A methionine set among helical leucines and alanines marked the site on the target, a YbaB/EbfC family DNA-binding protein from Nonomuraea deserti. Nothing was tested in the laboratory: all structures and binding outcomes were computed.

Target sequence: MAVSEPDAAIGRLESLTGTGESPGGRARAVVSAGGLVEEISLGPRAMRMTSQELTAEVLAAVEGARTDERRKAQQVMSEALGEAIAPDELDPDKVAARLARMLASVEALRPSGQV

Starting 75-residue minibinder: SEEEIRELFEKLVEVMERLVDEAPELSEEDKEKLLKRIREAAKIARFLAIFGPGGQGLYPYYEKFKELEEKLKSS

Co-folded model of the target and the binder:
Amino acid sequence: MAVSEPDAAIGRLESLTGTGESPGGRARAVVSAGGLVEEISLGPRAMRMTSQELTAEVLAAVEGARTDERRKAQQVMSEALGEAIAPDELDPDKVAARLARMLASVEALRPSGQV
Amino acid sequence: SEEEIRELFEKLVEVMERLVDEAPELSEEDKEKLLKRIREAAKIARFLAIFGPGGQGLYPYYEKFKELEEKLKSS
Repeated sequence: MAVSEPDAAIGRLESLTGTGESPGGRARAVVSAGGLVEEISLGPRAMRMTSQELTAEVLAAVEGARTDERRKAQQVMSEALGEAIAPDELDPDKVAARLARMLASVEALRPSGQV
Repeated sequence: SEEEIRELFEKLVEVMERLVDEAPELSEEDKEKLLKRIREAAKIARFLAIFGPGGQGLYPYYEKFKELEEKLKSS
């Protein structure tokens, strides 16, 4: 039997990386699936910074990399489902609210005479 | 929460299954609305089964919604 579409999408998600750079360009990060930091690279002027400044640059680069990974994952999911996926569709609370509204809509269809 | 989502899927299956069984008593407009909602529920269940936390546990709901879709289309 052919490999299912969900199995292929899971494999693509597990192989994704995200990259990010700090606003000052002095730190770069690479993260893998789930946000695991795989690499941090420092530019040639990074050692001219205070430790506080460098820490902020690194954290910003990591956050940027995680954002990039999430965006790529969103695209993989959209392609696998054959439709655009909004970021809100990944939020469990918003999914629950959507399902609750759907339930109310379906309950309104009951064949007992409605007014 | 994951538990809340499961409970909502359980309720959706229950109500939709009942309505599919009563499909001859629905107007064609209401059948079309029901079919649209079943398809939407199936898409959400598949999405969460593939990408959501606890994912594979939601796959049976996707299978059930697809079953209901086919049953309604054949009624």

Initially, binder helix 1 lay along target residues A96 to P111, while helix 2 reached target M77 and its neighbors. Each trial edited the working design, meaning the best binder so far.

In trial 1, the S1D+L12F variant looked like a worse binder than the start in the prediction. No reliable pose emerged. Binder S1 had made no lasting contact, whereas L12 had rested on target M102 and L103. A ring may have crowded that spot, but the edits were not separated.

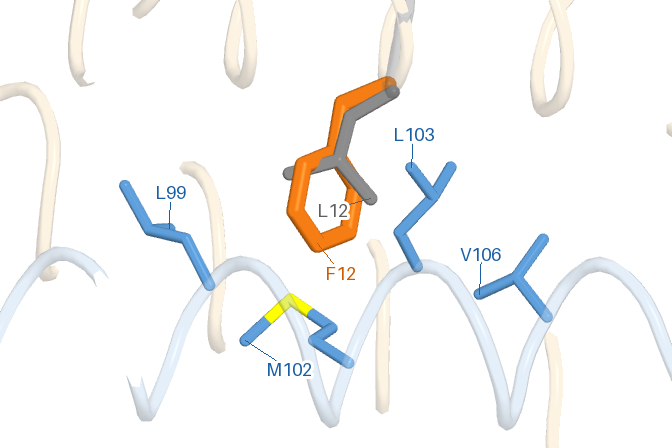
L12F overlaid on the earlier pose near target M102 and L103, with the old side chain gray, the new one orange and target residues blue. Each close-up shows one of several predicted models, with close polar atoms joined by dashes; only those that persist from model to model count as bonds in the text.

In trial 2, D30Y was predicted to be unfavorable for binding. On helix 2, the tyrosine kept the aspartate's contact with target L109 and added R110 and P111. Losses elsewhere, including the salt bridge from binder K43 to target E83, may have outweighed this.

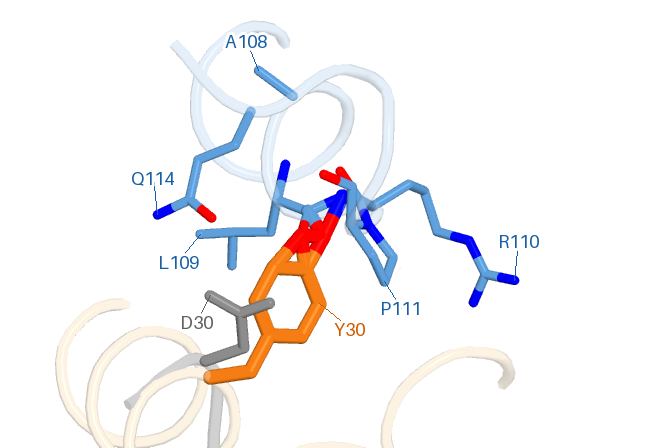
D30Y near target L109, R110 and P111, with the old binder overlaid on the new pose.

Trial 3 built K43M from the starting design, giving the stronger predicted binder and a new working design. The helix 2 lysine had paired with target E83; methionine instead nestled against P6, I10, M77, A80 and L81. Covering this nonpolar patch was probably worth more than the salt bridge.

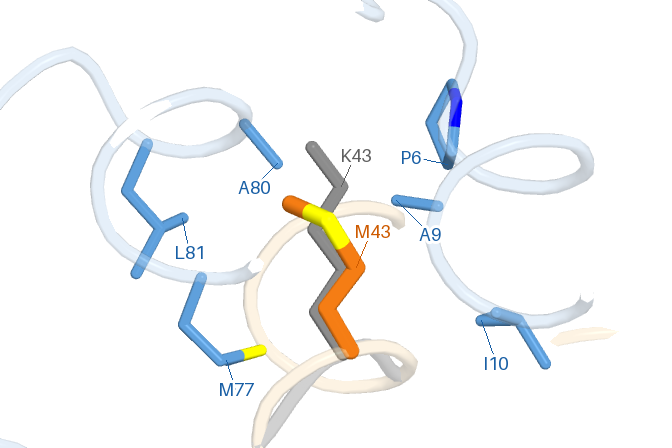
K43M among target P6, I10, M77 and L81, with the old binder overlaid on the new pose.

The computed outcome for L12E+M16N in trial 4 was a large loss against the working design. Both helix 1 positions kept their target partners, M102 and L103 for residue 12 and V106 for residue 16. The glutamate even hydrogen-bonded to the L103 backbone, but burying polar groups against nonpolar ones probably cost more.

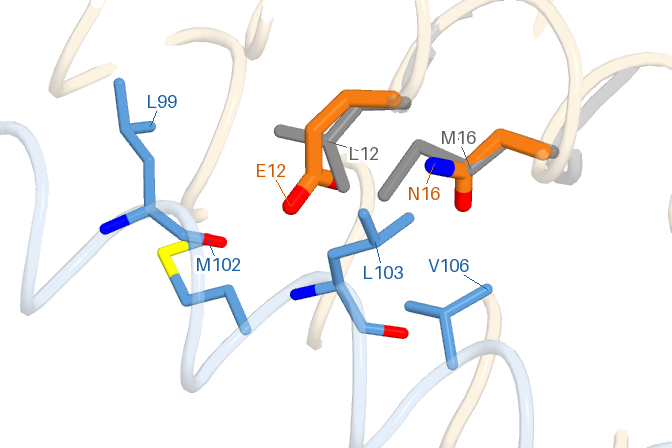
L12E+M16N beside target M102, L103 and V106.

With R46K+I50L in trial 5, predicted binding was essentially unaffected, and the pair was not kept. Lysine preserved the salt bridge to target E14, while leucine still touched target L13 and A33, exchanging E14 for G34. Both helix 2 edits conserved the original chemistry.

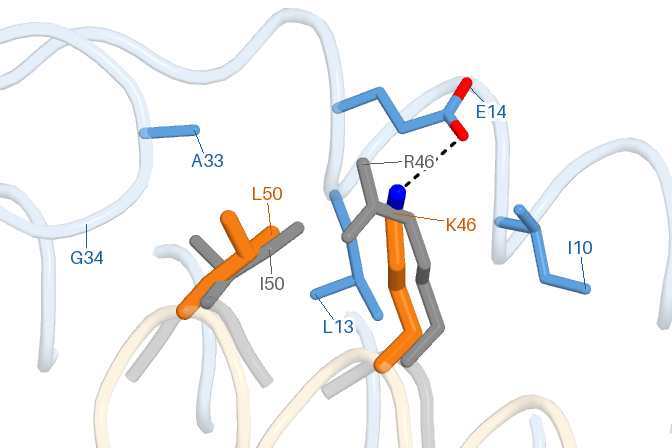
R46K+I50L beside target L13, E14 and A33.

Trial 6 introduced L12A+V15A+M43K, and predicted affinity worsened sharply. The variant could not be placed with confidence. It shortened the side chains that had met target M102, L103, V106 and E107 and restored a charge at binder position 43, so both helices may have lost their hold.

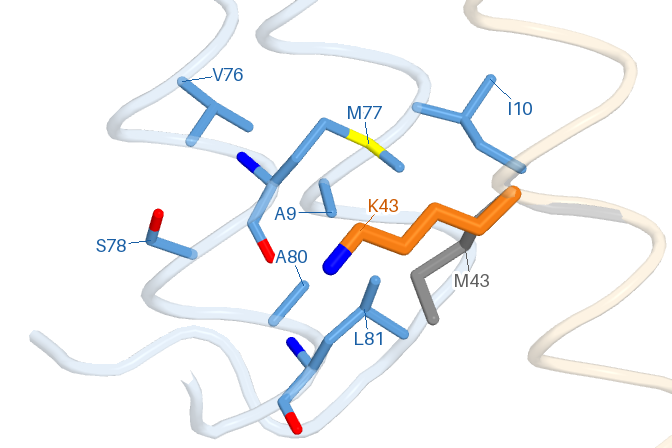
M43K overlaid on the earlier pose near target I10, M77 and L81.

The I50Y variant of trial 7 was modelled as a worse binder than the working design. Tyrosine touched target A33 and G34 but gave up L13 and E14, and binder F47 also lost target L13. The ring was possibly too bulky for this position.

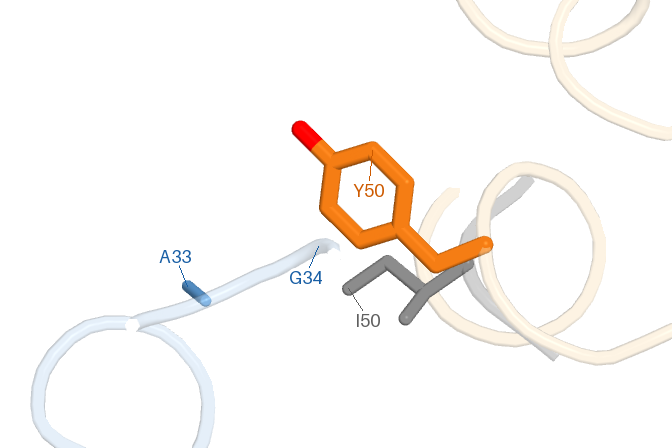
I50Y near target A33 and G34, with the old binder overlaid on the new pose.

In trial 8, V15A+Q56E was computed to favor binding and was carried forward. Valine on helix 1 had pressed against target V106 and E107, whereas alanine only grazed them and L103. Binder position 56, on helix 3, made no persistent contact in either form. The contacts did not explain the gain.

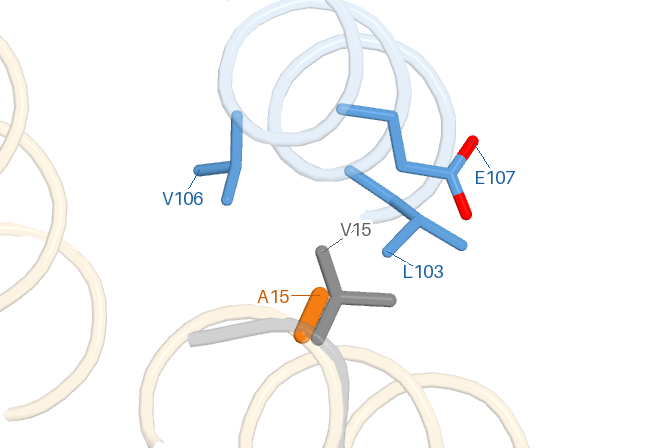
V15A beside target L103, V106 and E107.

Trial 9 made L8I from the working design; it was predicted to bind neither more nor less strongly and was set aside. Both isomers, on helix 1, lay against target A96, L99 and A100, suggesting tolerance for either branching pattern.

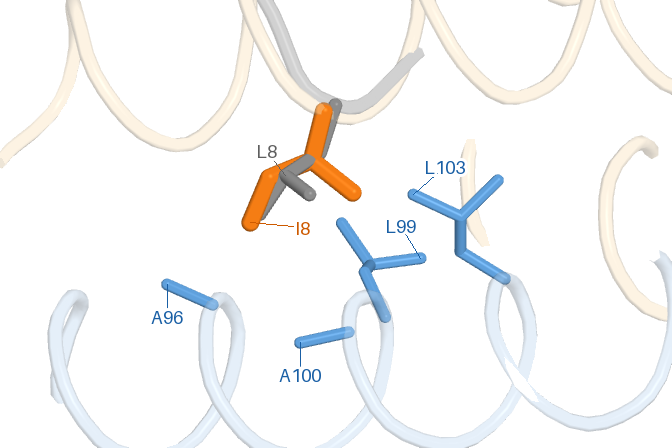
L8I against target A96, L99 and A100.

For R39Q+E40R in trial 10, the predicted outcome was a gain, and both helix 2 edits were kept. Glutamine stayed on target P6. The new arginine retained contact with target L81, hydrogen-bonded to its backbone and formed a salt bridge with target E83. Reversing the charge near that glutamate plausibly helped, although neither edit was tried alone.

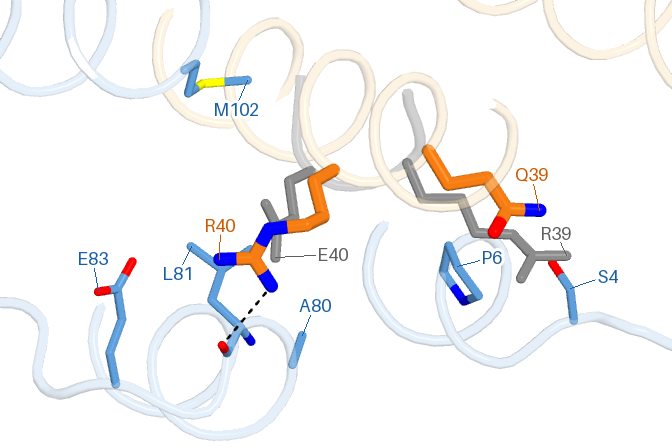
R39Q+E40R near target P6, L81 and E83.

With A41P+F47Y+I50A in trial 11, modelled binding suffered. The pose moved, with proline resting on target M102, tyrosine keeping A73, M77 and L90 but losing L13, and alanine merely brushing G34. Proline may have distorted helix 2, or losing target L13 from two positions may have mattered.

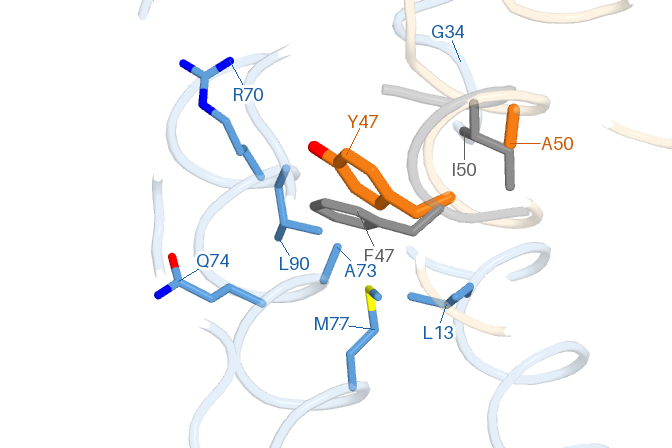
F47Y+I50A near target L13, G34, A73 and M77.

Trial 12 applied M43K alone, and predicted affinity fell steeply. Methionine had covered target P6, I10 and A80; lysine touched only M77, and binder R40 no longer lay against target L81. This mirrored trial 3 and suggested that the patch disfavored a charged side chain.

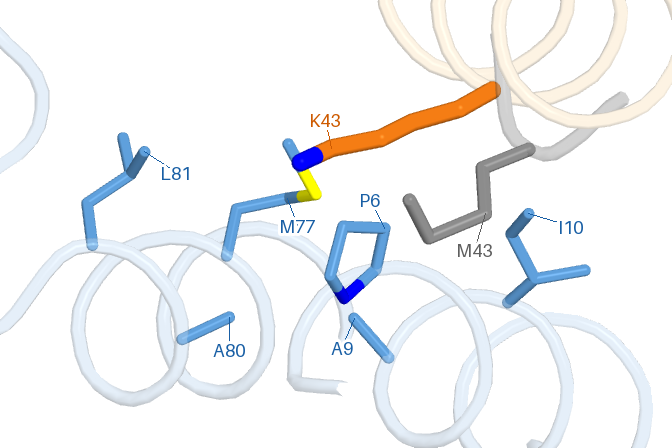
M43K among target P6, I10, M77 and A80.

In trial 13, the M43V variant looked neither better nor worse in predicted binding, and methionine stayed. Valine reached target P6, I10 and M77, which implied that nonpolar character mattered more here than length.

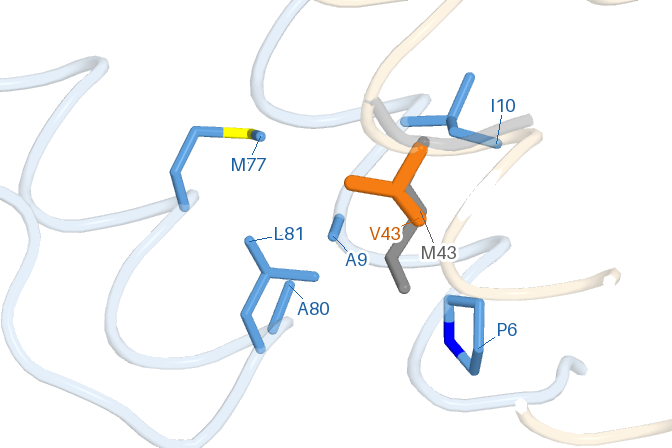
M43V among target P6, I10 and M77.

In trial 14, F9Y+L19F+K66Y was predicted to be highly unfavorable. Binder residue 9 remained on target L99, while residue 19 moved from target L109 to V106 and R110. On helix 3, residue 66 lost its salt bridge to target D7. The added hydroxyl, extra bulk or missing charge could each have contributed.

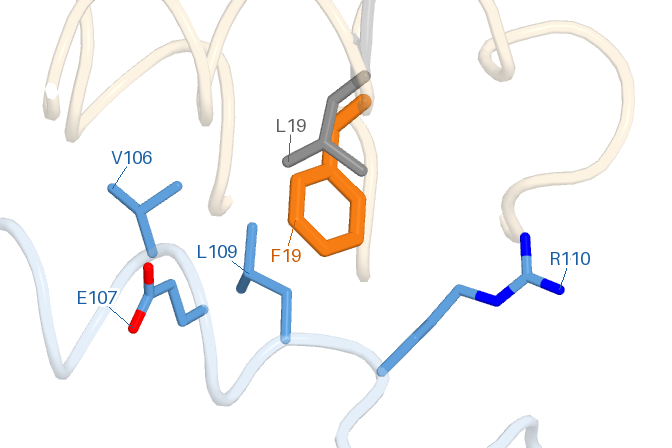
L19F near target V106, L109 and R110.

Trial 15 built M43K+I50L from the working design and gave a much weaker predicted binder. Lysine touched target L81 in place of P6, I10 and A80, while leucine met I10 and L13. Given trial 12, the lysine was the likely cause.

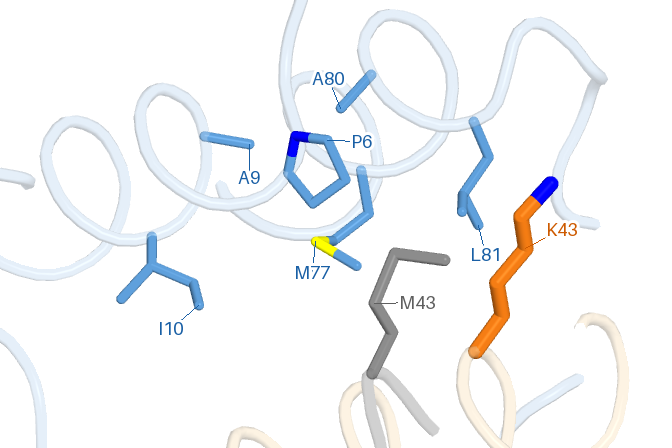
M43K near target P6, I10, A80 and L81.

The computed outcome for F51S+K66R in trial 16 was a large loss. The helix 2 phenylalanine had covered target G34, E69 and A73, whereas serine met only R70. Arginine moved the salt bridge from target D7 to E14 and touched I10. Removing the ring seemed the likelier cause, but it was not isolated.

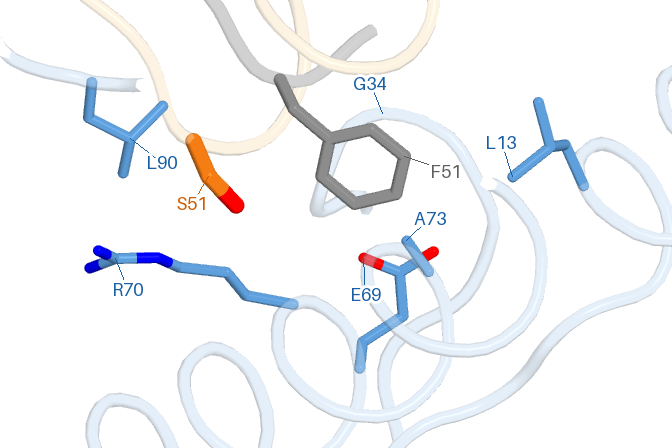
F51S near target G34, E69, R70 and A73.

With M16Y+L26N+I50L in trial 17, predicted binding improved, and all three edits were kept. Tyrosine stayed on target V106, binder loop residue 26 let go of target P111, and leucine added target E14 to L13 and A33. Binder L12 and M43 also regained target L99 and M77, respectively. No single edit could be credited.

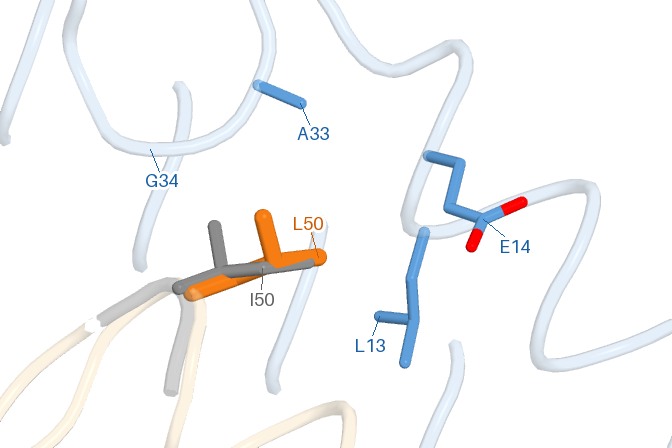
I50L beside target L13, E14, A33 and G34.

The trial 17 variant was the best overall, carrying V15A+M16Y+L26N+R39Q+E40R+K43M+I50L+Q56E. It was predicted to bind far better than the start, with a confidently modelled interface.

Final sequence: SEEEIRELFEKLVEAYERLVDEAPENSEEDKEKLLKRIQRAAMIARFLALFGPGGEGLYPYYEKFKELEEKLKSS

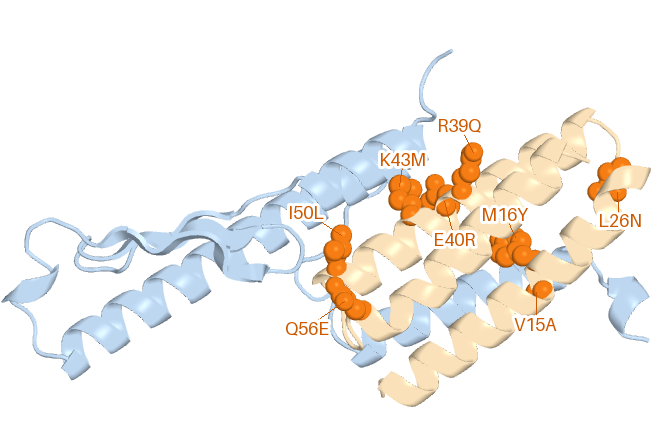
The final complex, with the target pale blue, the binder pale orange and side chains that differ from the start as orange spheres.

Overall, the predictions favored nonpolar faces on two binder helices. The clearest preference was at position 43, for methionine or valine against the target patch around P6, I10 and M77. Nearby, the best design placed F47 and F51 around target A73 and an aliphatic residue 50 on target L13 and A33. On helix 1, I5, leucine or isoleucine at 8, F9, L12, Y16 and L19 followed the target from P92 to R110, and alanine sufficed at 15. Polar support came from binder R37, R40, R46 and K66, which met target S105, the L81 backbone, E14 and D7, respectively.

The predictions disfavored lysine at binder position 43 and tyrosine at 30 or 50. With less certainty, because these edits came in combinations, they also argued against replacing binder L12, L19, F51 or K66, placing asparagine at 16, or putting proline within helix 2.